The target is a MarR family DNA-binding transcriptional regulator from Lentzea, possibly just one domain of it: MAEVFEDAESVMAHLRALRQELLTTSIEPSGDQARSGLTAPQVGLIRSLVVEGSATVTELARRLSLSHSTTSGIVDRLQARGLVTREPDPHDRRYTRIEVTAPVQGYTREISEGPYGRLTRALDAASAAERKAVLEGLETLRALLSR

The starting binder is a nanobody, numbered sequentially along its chain: QVQLQESGGGLVQAGGSLRLSCAASGNTFGLFAMGWYRQAPGKERELVASIIFGILTDYADSVKGRFTISRDNAKNTVYLQMNSLKPEDTAVYYCAAAKLLTSDEDTNDEGFYKYWGQGTQVTVSS

This is the structural model for those sequences.
Amino acid sequence: MAEVFEDAESVMAHLRALRQELLTTSIEPSGDQARSGLTAPQVGLIRSLVVEGSATVTELARRLSLSHSTTSGIVDRLQARGLVTREPDPHDRRYTRIEVTAPVQGYTREISEGPYGRLTRALDAASAAERKAVLEGLETLRALLSR
Amino acid sequence: QVQLQESGGGLVQAGGSLRLSCAASGNTFGLFAMGWYRQAPGKERELVASIIFGILTDYADSVKGRFTISRDNAKNTVYLQMNSLKPEDTAVYYCAAAKLLTSDEDTNDEGFYKYWGQGTQVTVSS
Repeated sequence: MAEVFEDAESVMAHLRALRQELLTTSIEPSGDQARSGLTAPQVGLIRSLVVEGSATVTELARRLSLSHSTTSGIVDRLQARGLVTREPDPHDRRYTRIEVTAPVQGYTREISEGPYGRLTRALDAASAAERKAVLEGLETLRALLSR
Repeated sequence: QVQLQESGGGLVQAGGSLRLSCAASGNTFGLFAMGWYRQAPGKERELVASIIFGILTDYADSVKGRFTISRDNAKNTVYLQMNSLKPEDTAVYYCAAAKLLTSDEDTNDEGFYKYWGQGTQVTVSS
């Protein structure tokens, strides 16, 4: 199983979420003022949906290490901008899943089918020792190239 | 690797129009955000316009109502239609792009964009 790789990615996800919580206390979702681009937490939520798949708000809050209310506010903002939708869960229609919309899918299909997707699947299939060896080897190579 | 190549710059009289193009080539998958920055001599580079997921547009206050950003995904090309040009619009215009997976910044922060063109000069004479 990929627990060591998942642990490393989890640490990085936690560090991103902590940064977002600091920014979120100073950033409030706003209908009118939010029409100029996307904030880092908004991009991060879309990234989670693209990489980790559709989710309920509760699942997204866990993935992003945000409160449920903060996460729901981000979903509302993204939905209002046409980037995500709330859909009934096909396995239990009492629950609502958050999905990316066609505009987002048009820019993200290559992530799952391109070189990044191949790398992700390869690392997911690798042992923890193999993942560690790859990462350490890449760090060593970068250090050698920087000399 | 993404290469961005701007075109369409040049000299134009005040009140005139230009259309800039930026073609992306190479490994262009996942370029969800593209935009235009400009830098006048002696000034910091500033965002002019951006388009995210092909549908969310944003503009600097100084160009709202005069400039229009658009994107043709089939050609991996972003456009900046610049109307009612003023001498203050004189600058080097840079195309910039970002991929979804690589940034923890707001999309309006310059550091969000990891790929940049070499720039095209726009000169507006009075």

The site combines a target loop, R35 to T39, with helices presenting hydrophobic side chains such as I46, V50, Y107 and I111, plus the positively charged R19 and R47. Every structure and outcome here is a computed prediction, with no assay behind it. Each variant builds on the best design so far, the incumbent.

## F53Y

The binder's F53, in CDR2, nestles among target L38, I46, L83, V104 and Y107. Once F53Y is in the sequence, predicted affinity is far lower. No reliable pose emerges, but this greasy pocket probably has little use for a hydroxyl.

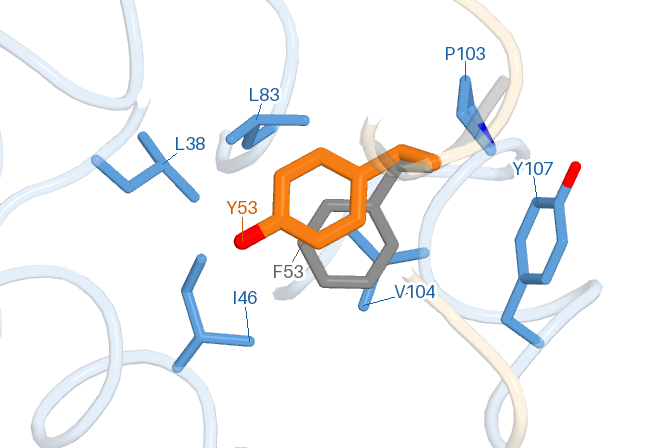
F53Y overlaid on the earlier pose, with the old side chain gray, the new one orange, and target residues including L38, I46 and Y107 blue. Dashes in these pictures mark polar contacts in a single prediction; some don't hold up in repeat predictions, and the text doesn't count them.

## T107F

In CDR3, the binder's T107 rests against target L38 and hydrogen-bonds to its backbone through both backbone and side chain. Honestly, the T107F mutant looks like a big step backward in predicted binding. It cannot be placed confidently. Phenylalanine lacks the bonding hydroxyl and may also be too bulky.

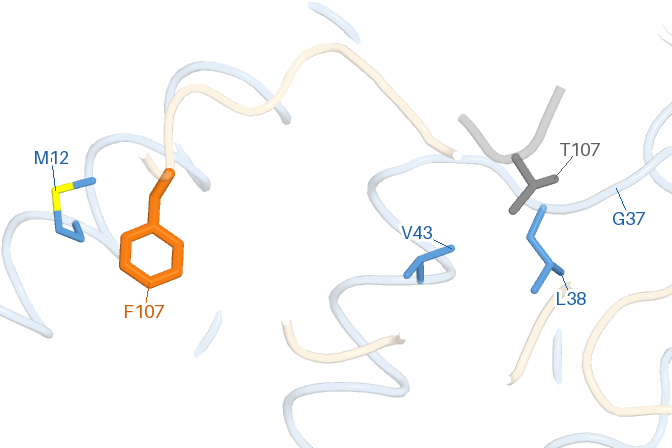
T107F overlaid on the earlier pose, near target G37, L38 and V43.

## F29S

CDR1's F29 leans on target E110. Carrying F29S, the binder is predicted to bind better and becomes the incumbent. Serine only grazes E110, and binder D104 loses contact with target R16. Perhaps a ring beside a charged residue offers little, though the contacts don't explain the gain.

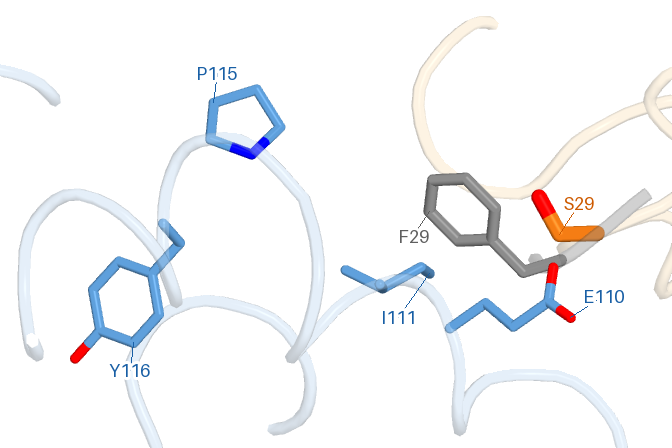
F29S beside target E110 and I111.

## F53Y and E105A

This variant pairs the pocket mutation at F53 with one at CDR3's E105, which just brushes target A40. Computed affinity after both stands far below the incumbent's. Y53 gains a backbone hydrogen bond to target Y107 but loses L38 and L83, while A105 makes little contact. Given its earlier result alone, tyrosine is the likelier culprit.

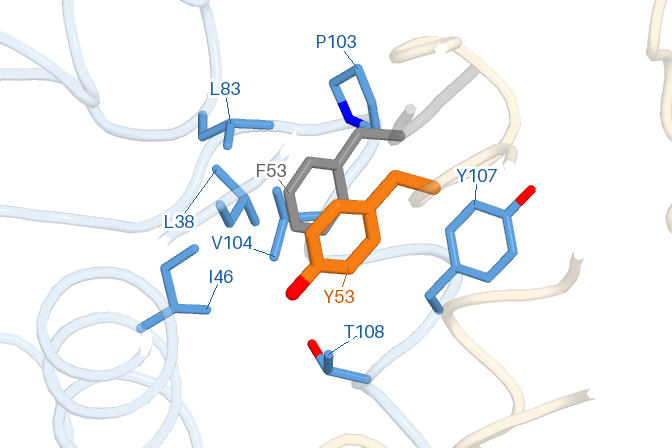
F53Y among target L38, I46, L83 and Y107.

## I55L and L100Q

CDR2's I55 touches target L83 and P103, while CDR3's L100 lies against target I46, R47, V50 and I111. With I55L and L100Q in place, expected affinity is lower. The pose shifts, leaving L55 with only P103 and Q100 with only I111. Lost hydrophobic packing is a plausible cause, and either mutation could contribute.

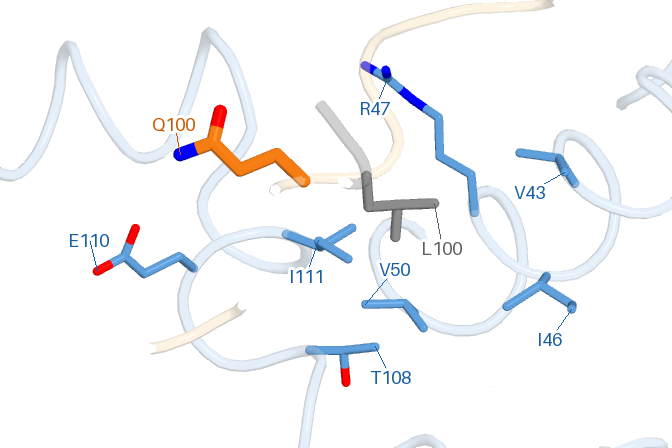
L100Q with target I46, R47, V50 and I111.

## F32V

CDR1's F32 sits against target Y107. The F32V mutant looks like an improvement in the predictions, so it joins F29S in the incumbent. Valine hardly reaches target Y107 and T108, suggesting that the ring is dispensable and may crowd this helix.

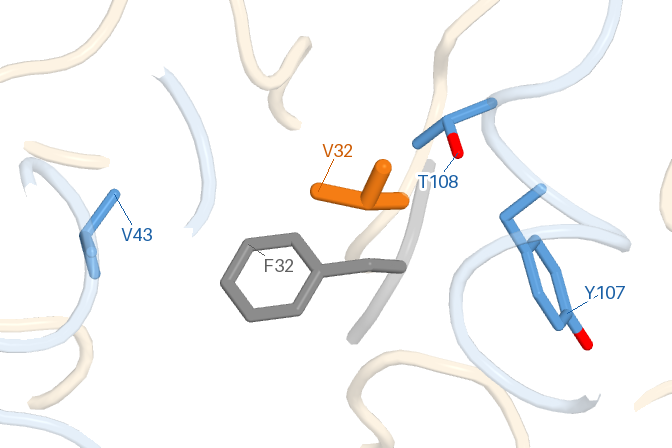
F32V near target Y107 and T108.

## D58L

CDR2's D58 contacts target S36 and forms a salt bridge with R35. With D58L, modelled binding is weaker than the incumbent's. Leucine touches target S36 and G37 in a shifted pose, and the bridge disappears, as does one between binder D104 and target R19. That wider rearrangement may account for the cost.

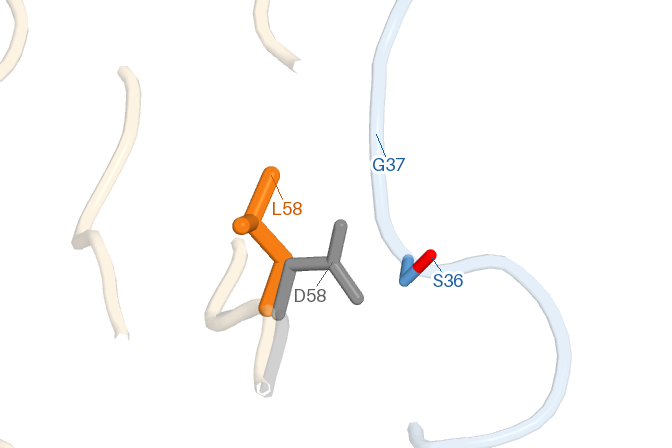
D58L beside target S36 and G37, with the old binder overlaid on the new pose.

## I55L and L100E

The incumbent's I55 meets target L83 and P103, and its L100 covers target I46, R47 and V50. Predicted affinity after I55L and L100E falls far below the incumbent's. There is no trustworthy pose to inspect. Burying a carboxylate among hydrophobic residues is probably costly even with R47 nearby, but neither mutation is tested alone.

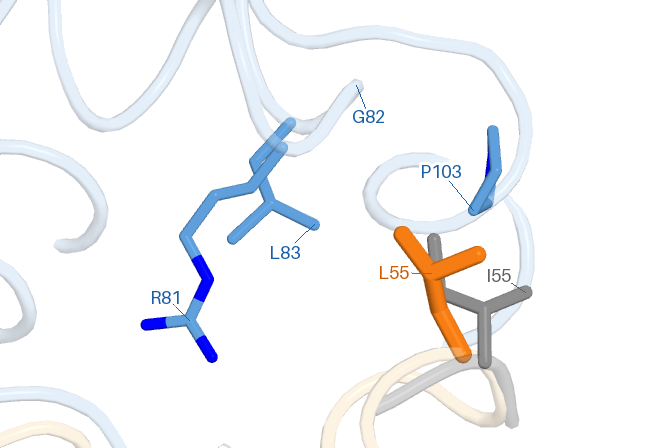
I55L overlaid on the earlier pose, near target L83 and P103.

## L101Y

CDR3's L101 contacts target R47 and I111. Once L101Y is in, computed affinity drops. Tyrosine keeps both partners and adds V51, but the binder shifts, separating its L100 from target I46 and its D104 from target R19. The larger ring seems to gain its contact at its neighbors' expense.

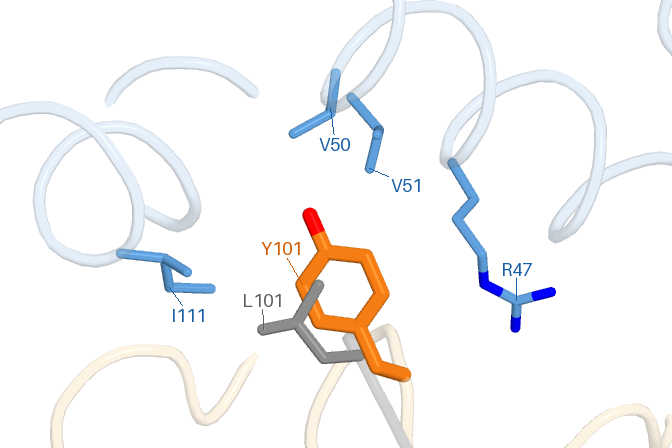
L101Y near target R47, V51 and I111, with the old binder overlaid on the new pose.

## D106S

CDR3's D106 touches target T39 and hydrogen-bonds to the backbone of A40. The D106S mutant looks like a step backward in modelled affinity. Serine keeps T39 and bonds to the backbone of target L38 instead, apparently a poor trade in this sequence.

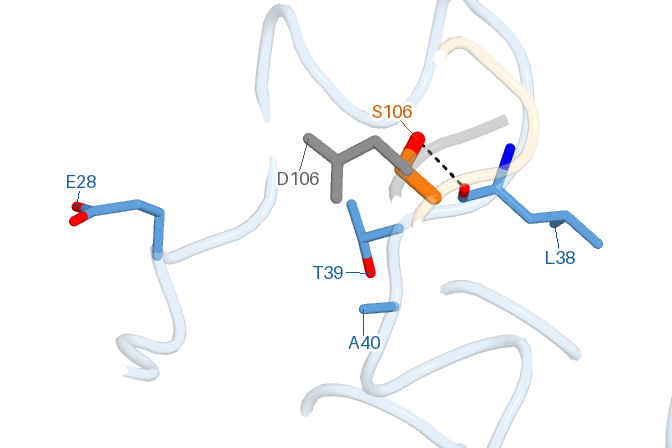
D106S beside target L38, T39 and A40.

## N108D

CDR3's N108 only skims target R35 and G37. Carrying N108D, the binder is predicted to be severely impaired relative to the incumbent. Its placement is uncertain, and such light starting contacts don't explain so large a loss.

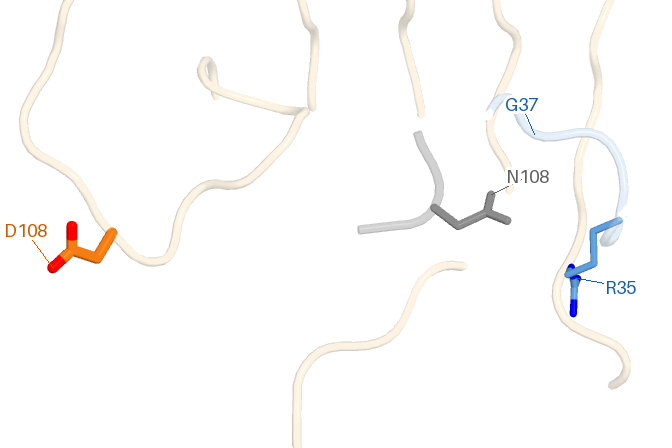
N108D overlaid on the earlier pose, near target R35 and G37.

## V32E

The binder's V32 is just within reach of target Y107 and T108. Expected affinity after V32E stands far below the incumbent's. No dependable pose results. One possibility is that this spot is too sheltered from water to accept a charge.

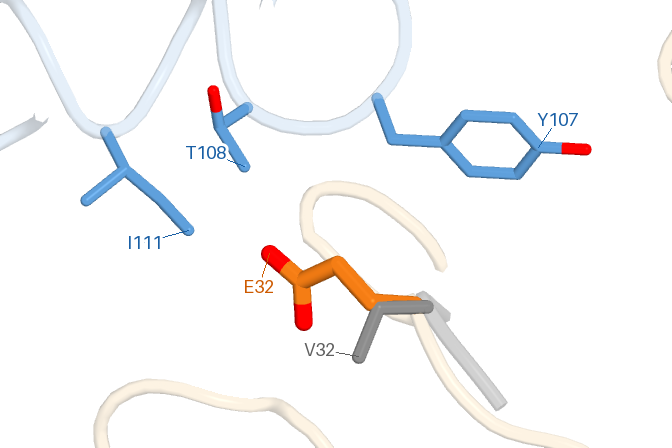
V32E with target Y107, T108 and I111.

## D58L and D106S

This variant replaces two binder aspartates: D58, which bridges to target R35, and D106, which bonds to target A40. With both mutations in, predicted affinity is about unchanged, and the incumbent stays. L58 touches target S36, and S106 bonds to target L38. Elsewhere, binder N108 and F112 pick up target Q33 and V43 respectively, while binder L100 loses target I46. The new contacts may explain why two individually harmful mutations break even together.

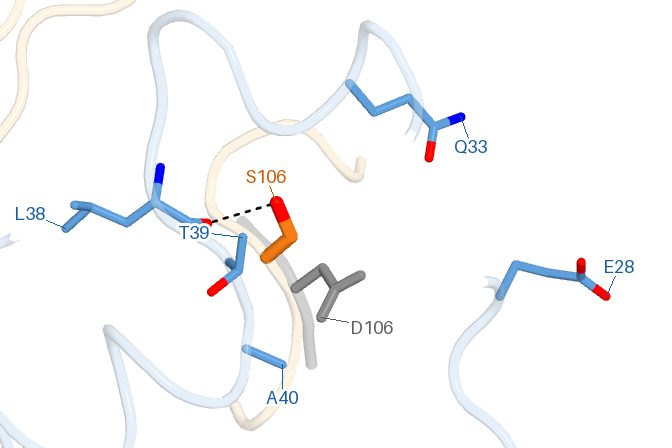
D106S with target Q33, L38, T39 and A40.

## L100F

The binder's L100 fits against target I46, R47 and V50. Honestly, L100F looks like a major setback for computed binding. The ring keeps I46 and R47 and reaches target V43 and I111, but gives up V50. Shape probably matters here more than extra hydrophobic surface.

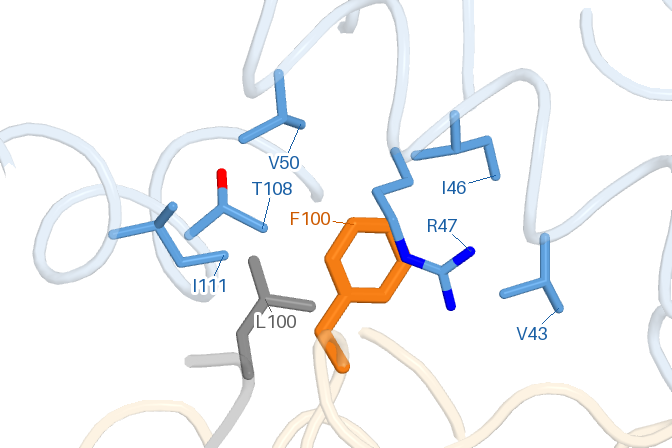
L100F among target V43, I46, R47, V50 and I111.

## A98G and D106S

CDR3's A98 has no consistent target contact, while D106 engages target T39 and A40. Carrying A98G and D106S, the binder improves in predicted binding, and both mutations are kept. G98 makes no lasting contact either, and S106 again bonds to target L38. Binder I52 and N108 gain contacts with target G37, as does binder L56 with target L83. Since D106S alone hurts the same incumbent, glycine appears to help in this pairing, perhaps by letting CDR3 settle differently.

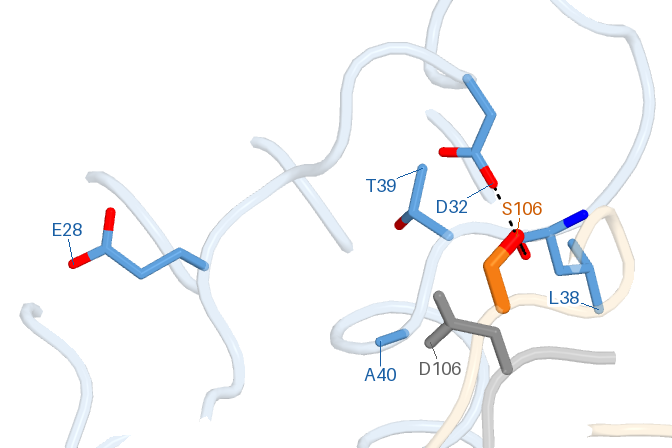
D106S near target D32, L38, T39 and A40.

## I55F and S106T

Binder I55 rests on target L83 and P103, while binder S106 touches target T39 and bonds to L38. Modelled affinity after I55F and S106T stands far below the incumbent's. F55 keeps the same partners, but T106 loses the hydrogen bond. Binder N108 also loses its bond to target G37, and framework K75 leaves target G106. Added bulk at either position could be responsible.

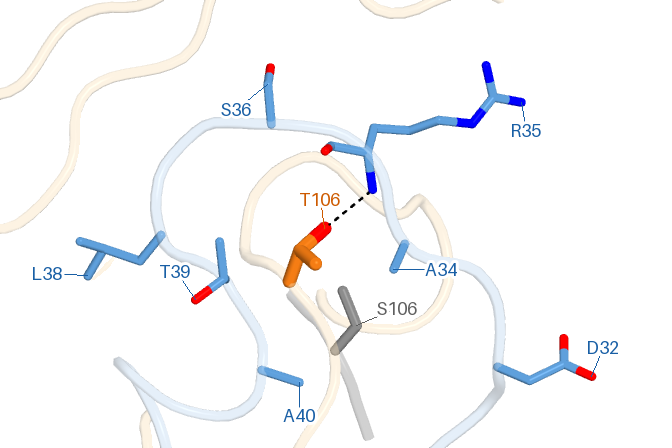
S106T beside target L38, T39 and A40.

## What the predictions favor

The best design carries F29S, F32V, A98G and D106S: QVQLQESGGGLVQAGGSLRLSCAASGNTSGLVAMGWYRQAPGKERELVASIIFGILTDYADSVKGRFTISRDNAKNTVYLQMNSLKPEDTAVYYCAAGKLLTSDESTNDEGFYKYWGQGTQVTVSS

It is predicted to bind far better than the starting nanobody, with moderate confidence in the modelled interface.

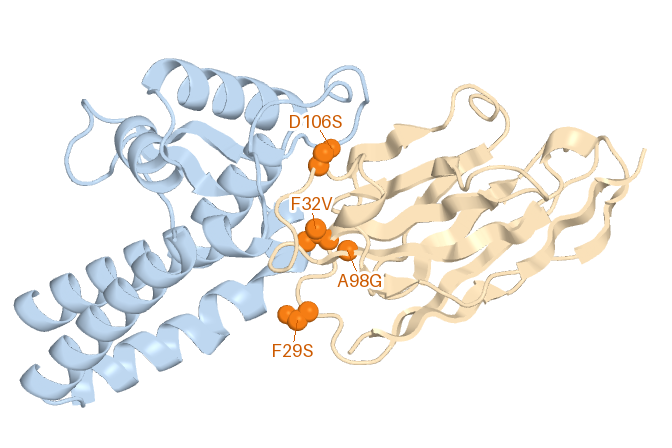
The final complex, with the target pale blue, the binder pale orange, and side chains that differ from the start as orange spheres.

The predictions favor two hydrophobic anchors on the binder. In CDR2, F53 fills the pocket lined by target L38, I46, L83, V104 and Y107, flanked by binder I52, I55 and L56. In CDR3, leucines at 100 and 101 cover target I46, R47, V50 and I111.

Polar contacts complete the modelled interface. Binder S106, T107 and N108 hydrogen-bond to the target backbone at G37 and L38, binder D58 bonds to target S36, and binder D104, never mutated here, pairs with target R19 and R47. Smaller, uncharged side chains are preferred at binder positions 29 and 32, while serine at 106 comes out ahead only alongside G98.

On the binder, the predictions argue against a hydroxyl on the ring at 53, aromatics at 100, 101 or 107, and negative charge at 32 or 108. Polar residues at 100 also look unfavorable, though that evidence comes only from double mutants.